The target is TLP18.3, Psb32 and MOLO-1 founding protein of phosphatase, from Propionibacteriales, or possibly one domain of it: MAVGDTFGPRERSEIERAVRVAEQISGLPFSAYVGPSEGDARLFAERLHAGLPNAPHSVLVLVDPVHHLVEVVTGTEARRVLSDTDCELVVLAMRSAFADGDLVGGLVAGLQQLGDHARQPRTVHTDEE

The starting binder is a nanobody of 121 residues: QVQLVESGGGLVQAGGSLRLSCAASGYTDLSYITGWFRQAPGKEREGVAAMFNGRSTPLYADSVKGRFTISRDKGKNTVYLQMDSLKPEDTATYYCAAIDMIGMVFFFLHWGQGTQVTVSS

The site spans a target strand around A32, the loop carrying P36 and E38, and two helices, one bearing R12, I15 and E16, the other L43, F44, R47 and L48. The binder's CDR3 pairs with the strand backbone to backbone, CDR2 lies against the R47 helix, and framework residues cover P36. Numbering is sequential along each chain, not by an antibody scheme. All structures and binding outcomes here come from prediction, not measurement.

The first variant combines Y32F and P58T. In CDR1, Y32 rests on target L48 and G51 and hydrogen-bonds to their backbone, while P58 in CDR2 grazes target R47. The pair makes predicted binding weaker. No reliable pose emerges. Losing the tyrosine hydroxyl may matter in this setting, but so may losing proline's rigidity.

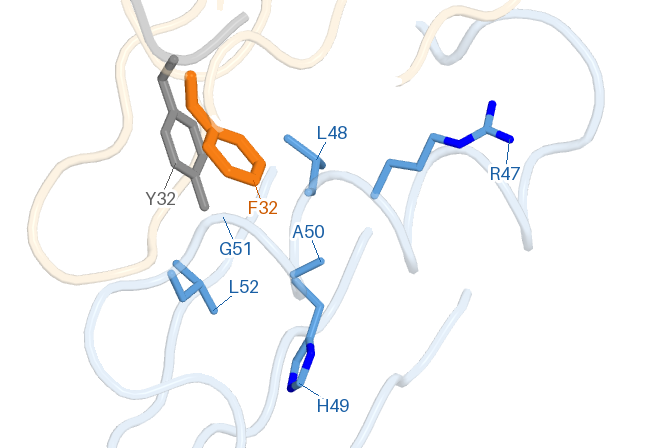
Y32F, overlaid on the earlier pose near target L48 and G51, with the old side chain gray, the new one orange and target residues blue. These views use one predicted model apiece and draw its polar contacts as dashes; the text counts only contacts that most of the models share.

S56T and F107V, also made on the starting design, alter a CDR2 serine that touches target R47 and a CDR3 ring that lies against target R12. For this variant, the predicted affinity declines. The binder cannot be placed with confidence, so contacts do not tell us which β-branched replacement is responsible.

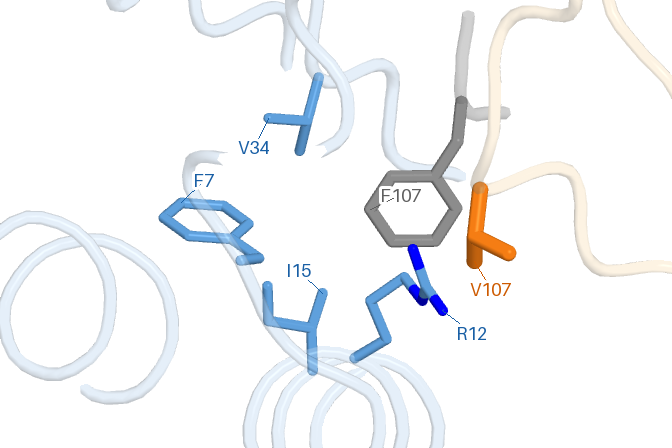
F107V, superimposed on the earlier pose beside target F7, R12, I15 and V34.

Y32F next comes with F106P. Y32 contacts target L48 and G51, and F106 in CDR3 pairs with the backbone of target A32 while its ring meets target Y33, L52 and L60. Together they yield a looser binder in the prediction, with no dependable pose. Proline has neither an amide hydrogen nor an aromatic ring, so it plausibly disrupts both strand pairing and packing.

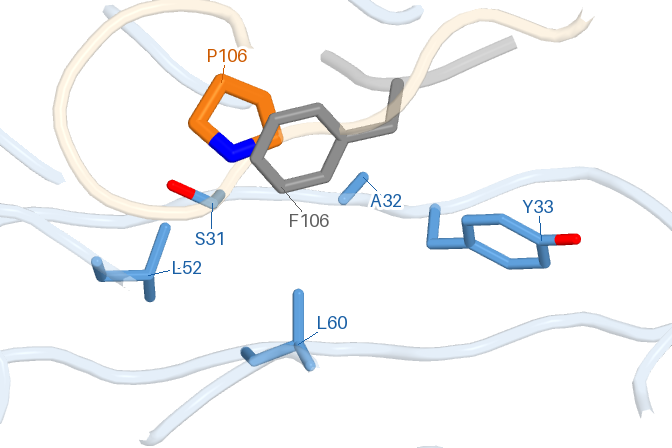
F106P, laid onto the earlier pose among target A32, Y33, L52 and L60.

S56V and V105R replace the serine beside target R47 and a CDR3 valine nestled against target I15, E16 and A32. If both are introduced, binding is expected to weaken. The resulting complex is uncertain. Arginine may be too long for the valine's niche, even with E16 nearby, though S56V could contribute.

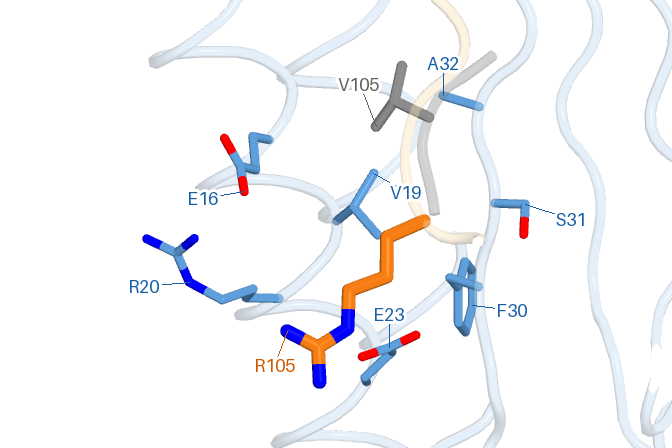
V105R with target E16, V19, R20, E23 and A32.

T57S and L109D change a CDR2 threonine that hydrogen-bonds to target R47 through both backbone and side chain, and a CDR3 leucine with no lasting target contact. They make predicted binding much stronger, and this variant becomes the running best. S57 keeps the backbone bond, and D109 forms a salt bridge with target R12. Elsewhere, binder M104 gains contact with target R20 and binder F106 with target S31, while the hydrogen bonds from Y32 to target G51 and from M104 to target S31 disappear. Giving R12 a countercharge is the likeliest explanation, although neither substitution is tested alone.

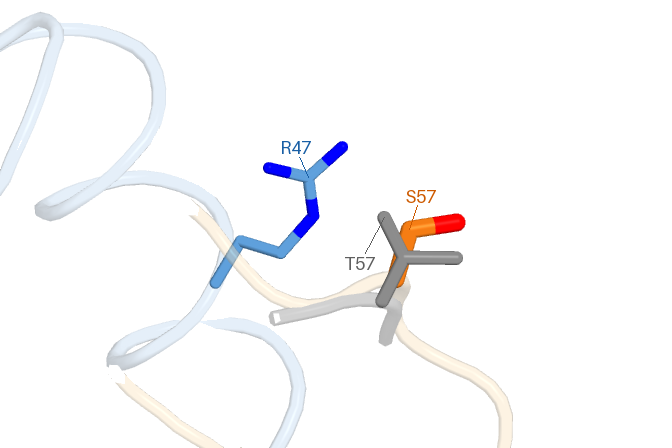
T57S next to target R47.

On that new background come S56E and L59Y, both in CDR2. S56 touches target R47, and L59 sits against target L43, F44 and R47. The computed affinity falls sharply, and no convincing pose remains. Glutamate might seem a natural partner for R47, but either it fits poorly or any benefit is outweighed, perhaps by tyrosine crowding the helix.

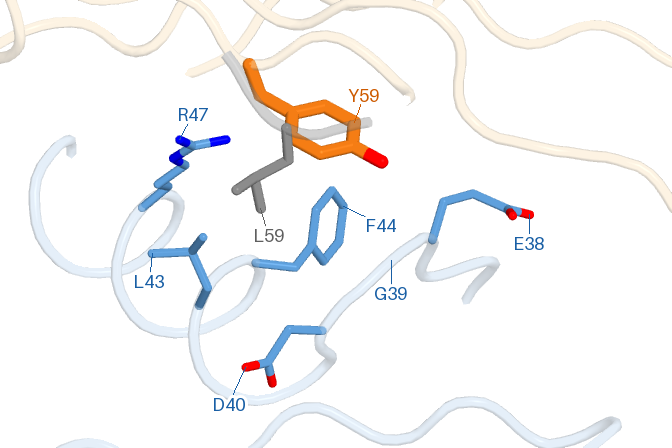
L59Y facing target L43, F44 and R47.

L59R and M101L change the same leucine on the R47 helix and a CDR3 methionine that leans on target L48. Applied to the running best, they yield a far looser predicted binder, whose placement is unresolved. Arginine would bring positive charge to a largely hydrophobic patch beside target R47, a plausible penalty that cannot be separated from the loss of methionine.

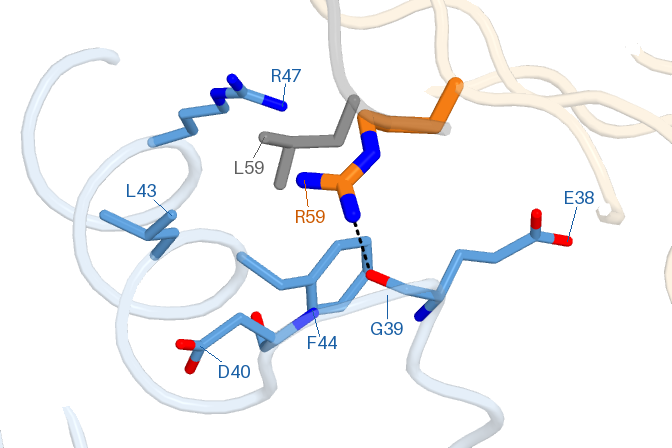
L59R near target E38, L43, F44 and R47.

A50I, S57T and L59I all fall in CDR2. A50 touches target E38 and bonds to it through the backbone, S57 bonds likewise to target R47, and L59 covers target L43, F44 and R47. With these three introduced, binding is predicted to weaken. I50 meets target F44 instead of E38, T57 keeps the backbone bond, and I59 retains the leucine's partners while adding E38. Binder S56 loses target R47, and framework W111 loses target V3, suggesting that the added bulk shifts how the binder sits.

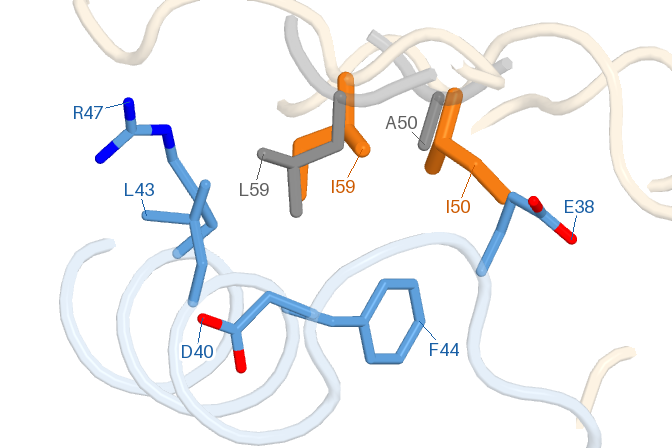
L59I and A50I with target E38, L43, F44 and R47.

L59N and I99L replace the leucine over target L43, F44 and R47 and a CDR3 isoleucine touching target Y33. They make modelled binding much weaker, leaving no trustworthy pose. Asparagine probably covers the hydrophobic patch poorly, though the altered branching at 99 may also cost something.

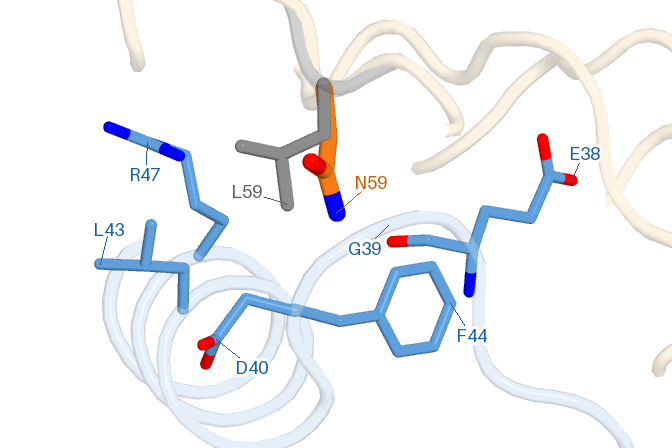
L59N, overlaid on the earlier pose by target L43, F44 and R47.

G54R and F107S change a CDR2 glycine with no stable target contact and the ring that, in the running best, lies on target R12 and V34. For this variant, the predicted affinity improves, and both substitutions are carried forward. R54 finds no steady partner, but S107 hydrogen-bonds to the backbone of target V34. The backbone of binder V105 gains a bond to target R12, while binder F108 loses contact with target Y33. A small polar residue may let CDR3 settle against the strand, although an indirect effect of R54 remains possible.

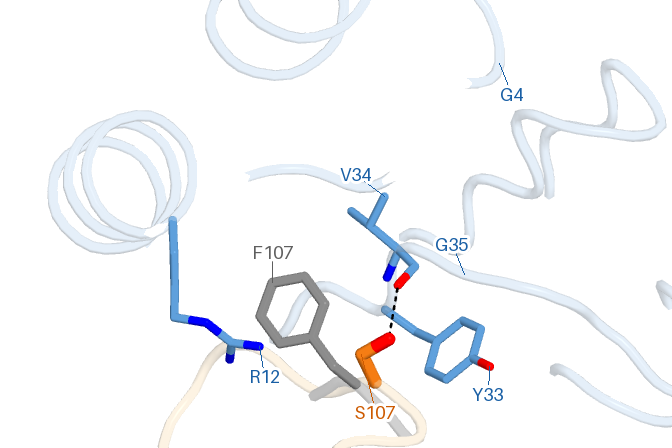
F107S beside target R12, Y33, V34 and G35.

G35S, F52L and S107L involve all three CDRs. Binder G35 just brushes target E38, F52 rests on target F44 and R47, and S107 holds the backbone of target V34. The combination yields a much looser binder by prediction, without a well-defined pose. Leucine cannot make the serine's side-chain hydrogen bond, which may compound the loss of the ring at 52.

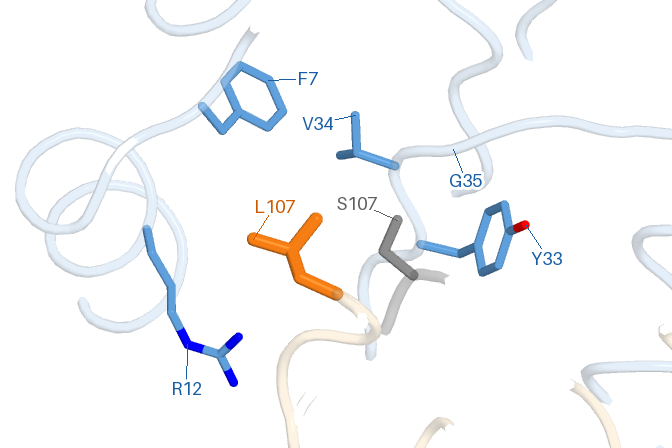
S107L with target F7, R12 and V34.

Y32F, R54A and F108Y come next. In the running best, neither Y32 nor R54 holds a persistent target contact, and F108 in CDR3 touches target F44. With all three in place, binding is expected to improve, and this becomes the running best. F32 and A54 remain without steady partners, whereas Y108 lies against target P36, E38 and F44 and hydrogen-bonds to E38. The backbones of binder V48 and A49 give up their bonds to that glutamate. The new hydroxyl is a reasonable source of the gain, though it is not isolated, and Y32F may be tolerated here because the tyrosine has already disengaged.

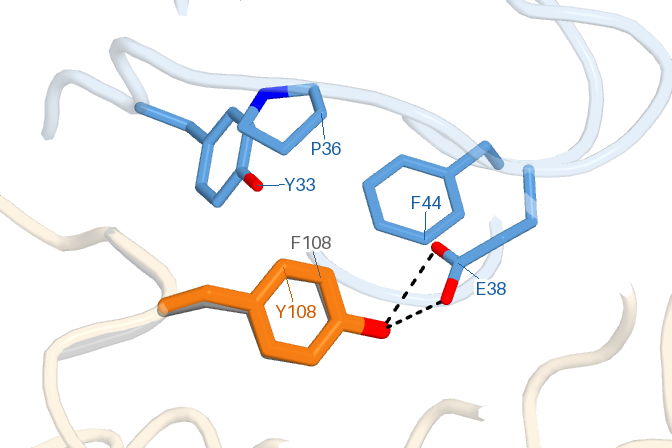
F108Y among target Y33, P36, E38 and F44.

F52D and F106T each replace an aromatic residue. F52 covers target F44 and R47, while F106 now touches target S31 and L52 and pairs with the backbone of target A32 and V34. The substitutions make predicted binding far weaker. No clear pose results, but lost hydrophobic packing is a likely cause, and any attraction between aspartate and target R47 seems insufficient to compensate.

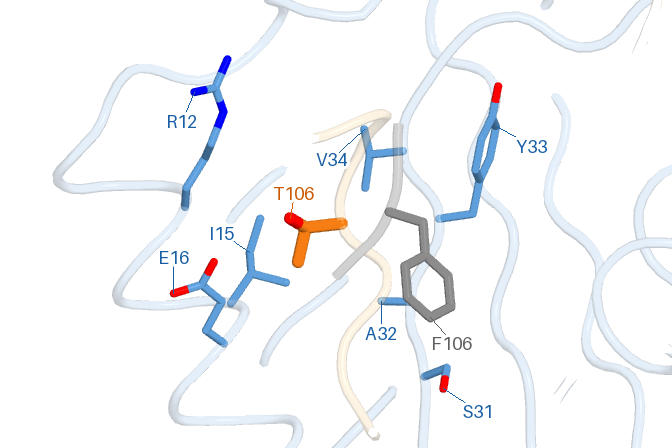
F106T alongside target S31, A32, Y33 and V34.

G35T and V105T alter the glycine at the fringe of target E38 and the valine against target I15 and E16. For this variant, the computed affinity drops steeply, and the binding geometry is uncertain. Threonine nearly matches valine in shape, so the trouble may be a hydroxyl facing I15, or a side chain where binder G35 leaves little room.

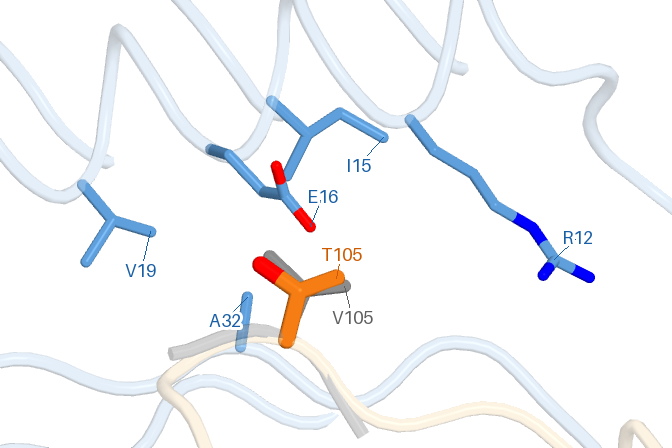
V105T near target R12, I15, E16 and V19.

G35A, N53Y and V105E revisit the glycine near target E38 and the valine on target I15 and E16, adding a CDR2 asparagine that has no regular target partner. They yield a far looser predicted binder, with no reliable pose. Glutamate could be repelled by target E16 and would suit I15 poorly, though the other substitutions may share the blame.

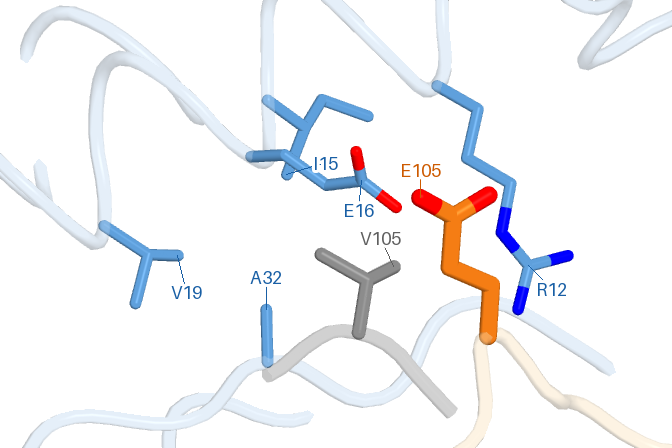
V105E, superimposed on the earlier pose by target R12, I15 and E16.

The best design overall carries Y32F, G54A, T57S, F107S, F108Y and L109D. It has a confidently modelled interface and is predicted to bind far better than the start.

Its sequence is: QVQLVESGGGLVQAGGSLRLSCAASGYTDLSFITGWFRQAPGKEREGVAAMFNARSSPLYADSVKGRFTISRDKGKNTVYLQMDSLKPEDTATYYCAAIDMIGMVFSYDHWGQGTQVTVSS

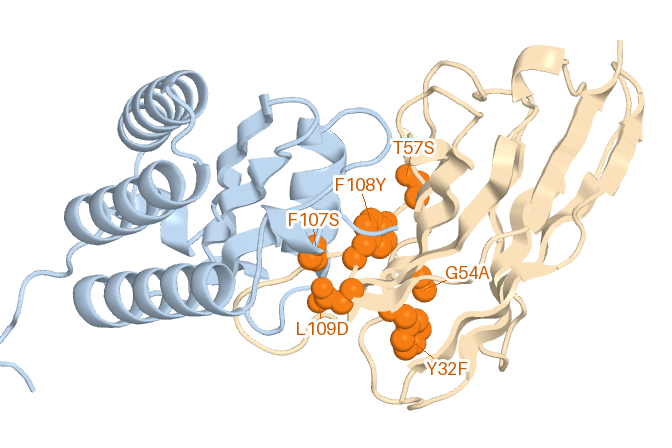
The final complex, with the target pale blue, the binder pale orange and side chains that differ from the start as orange spheres.

The predictions favor a binder whose CDR3 pairs with the target strand at A32 and V34, supported by hydrophobic side chains: methionine at 104, valine at 105 against target I15, and phenylalanine at 106. Just beyond, they favor specific polar partners: serine at 107 for the backbone of target V34, tyrosine at 108 for target E38, and aspartate at 109 for target R12. In CDR2, they favor phenylalanine at 52 and leucine at 59 over target F44 and R47, with small residues at 50, 56 and 57.

Variants fare worse in the predictions when they put polar or charged groups at binder positions 59 or 105, remove the rings at 52 or 106, place an aliphatic side chain at 107, or enlarge binder G35 or S56. Because every substitution arrives with others, each of these preferences is an inference from combinations.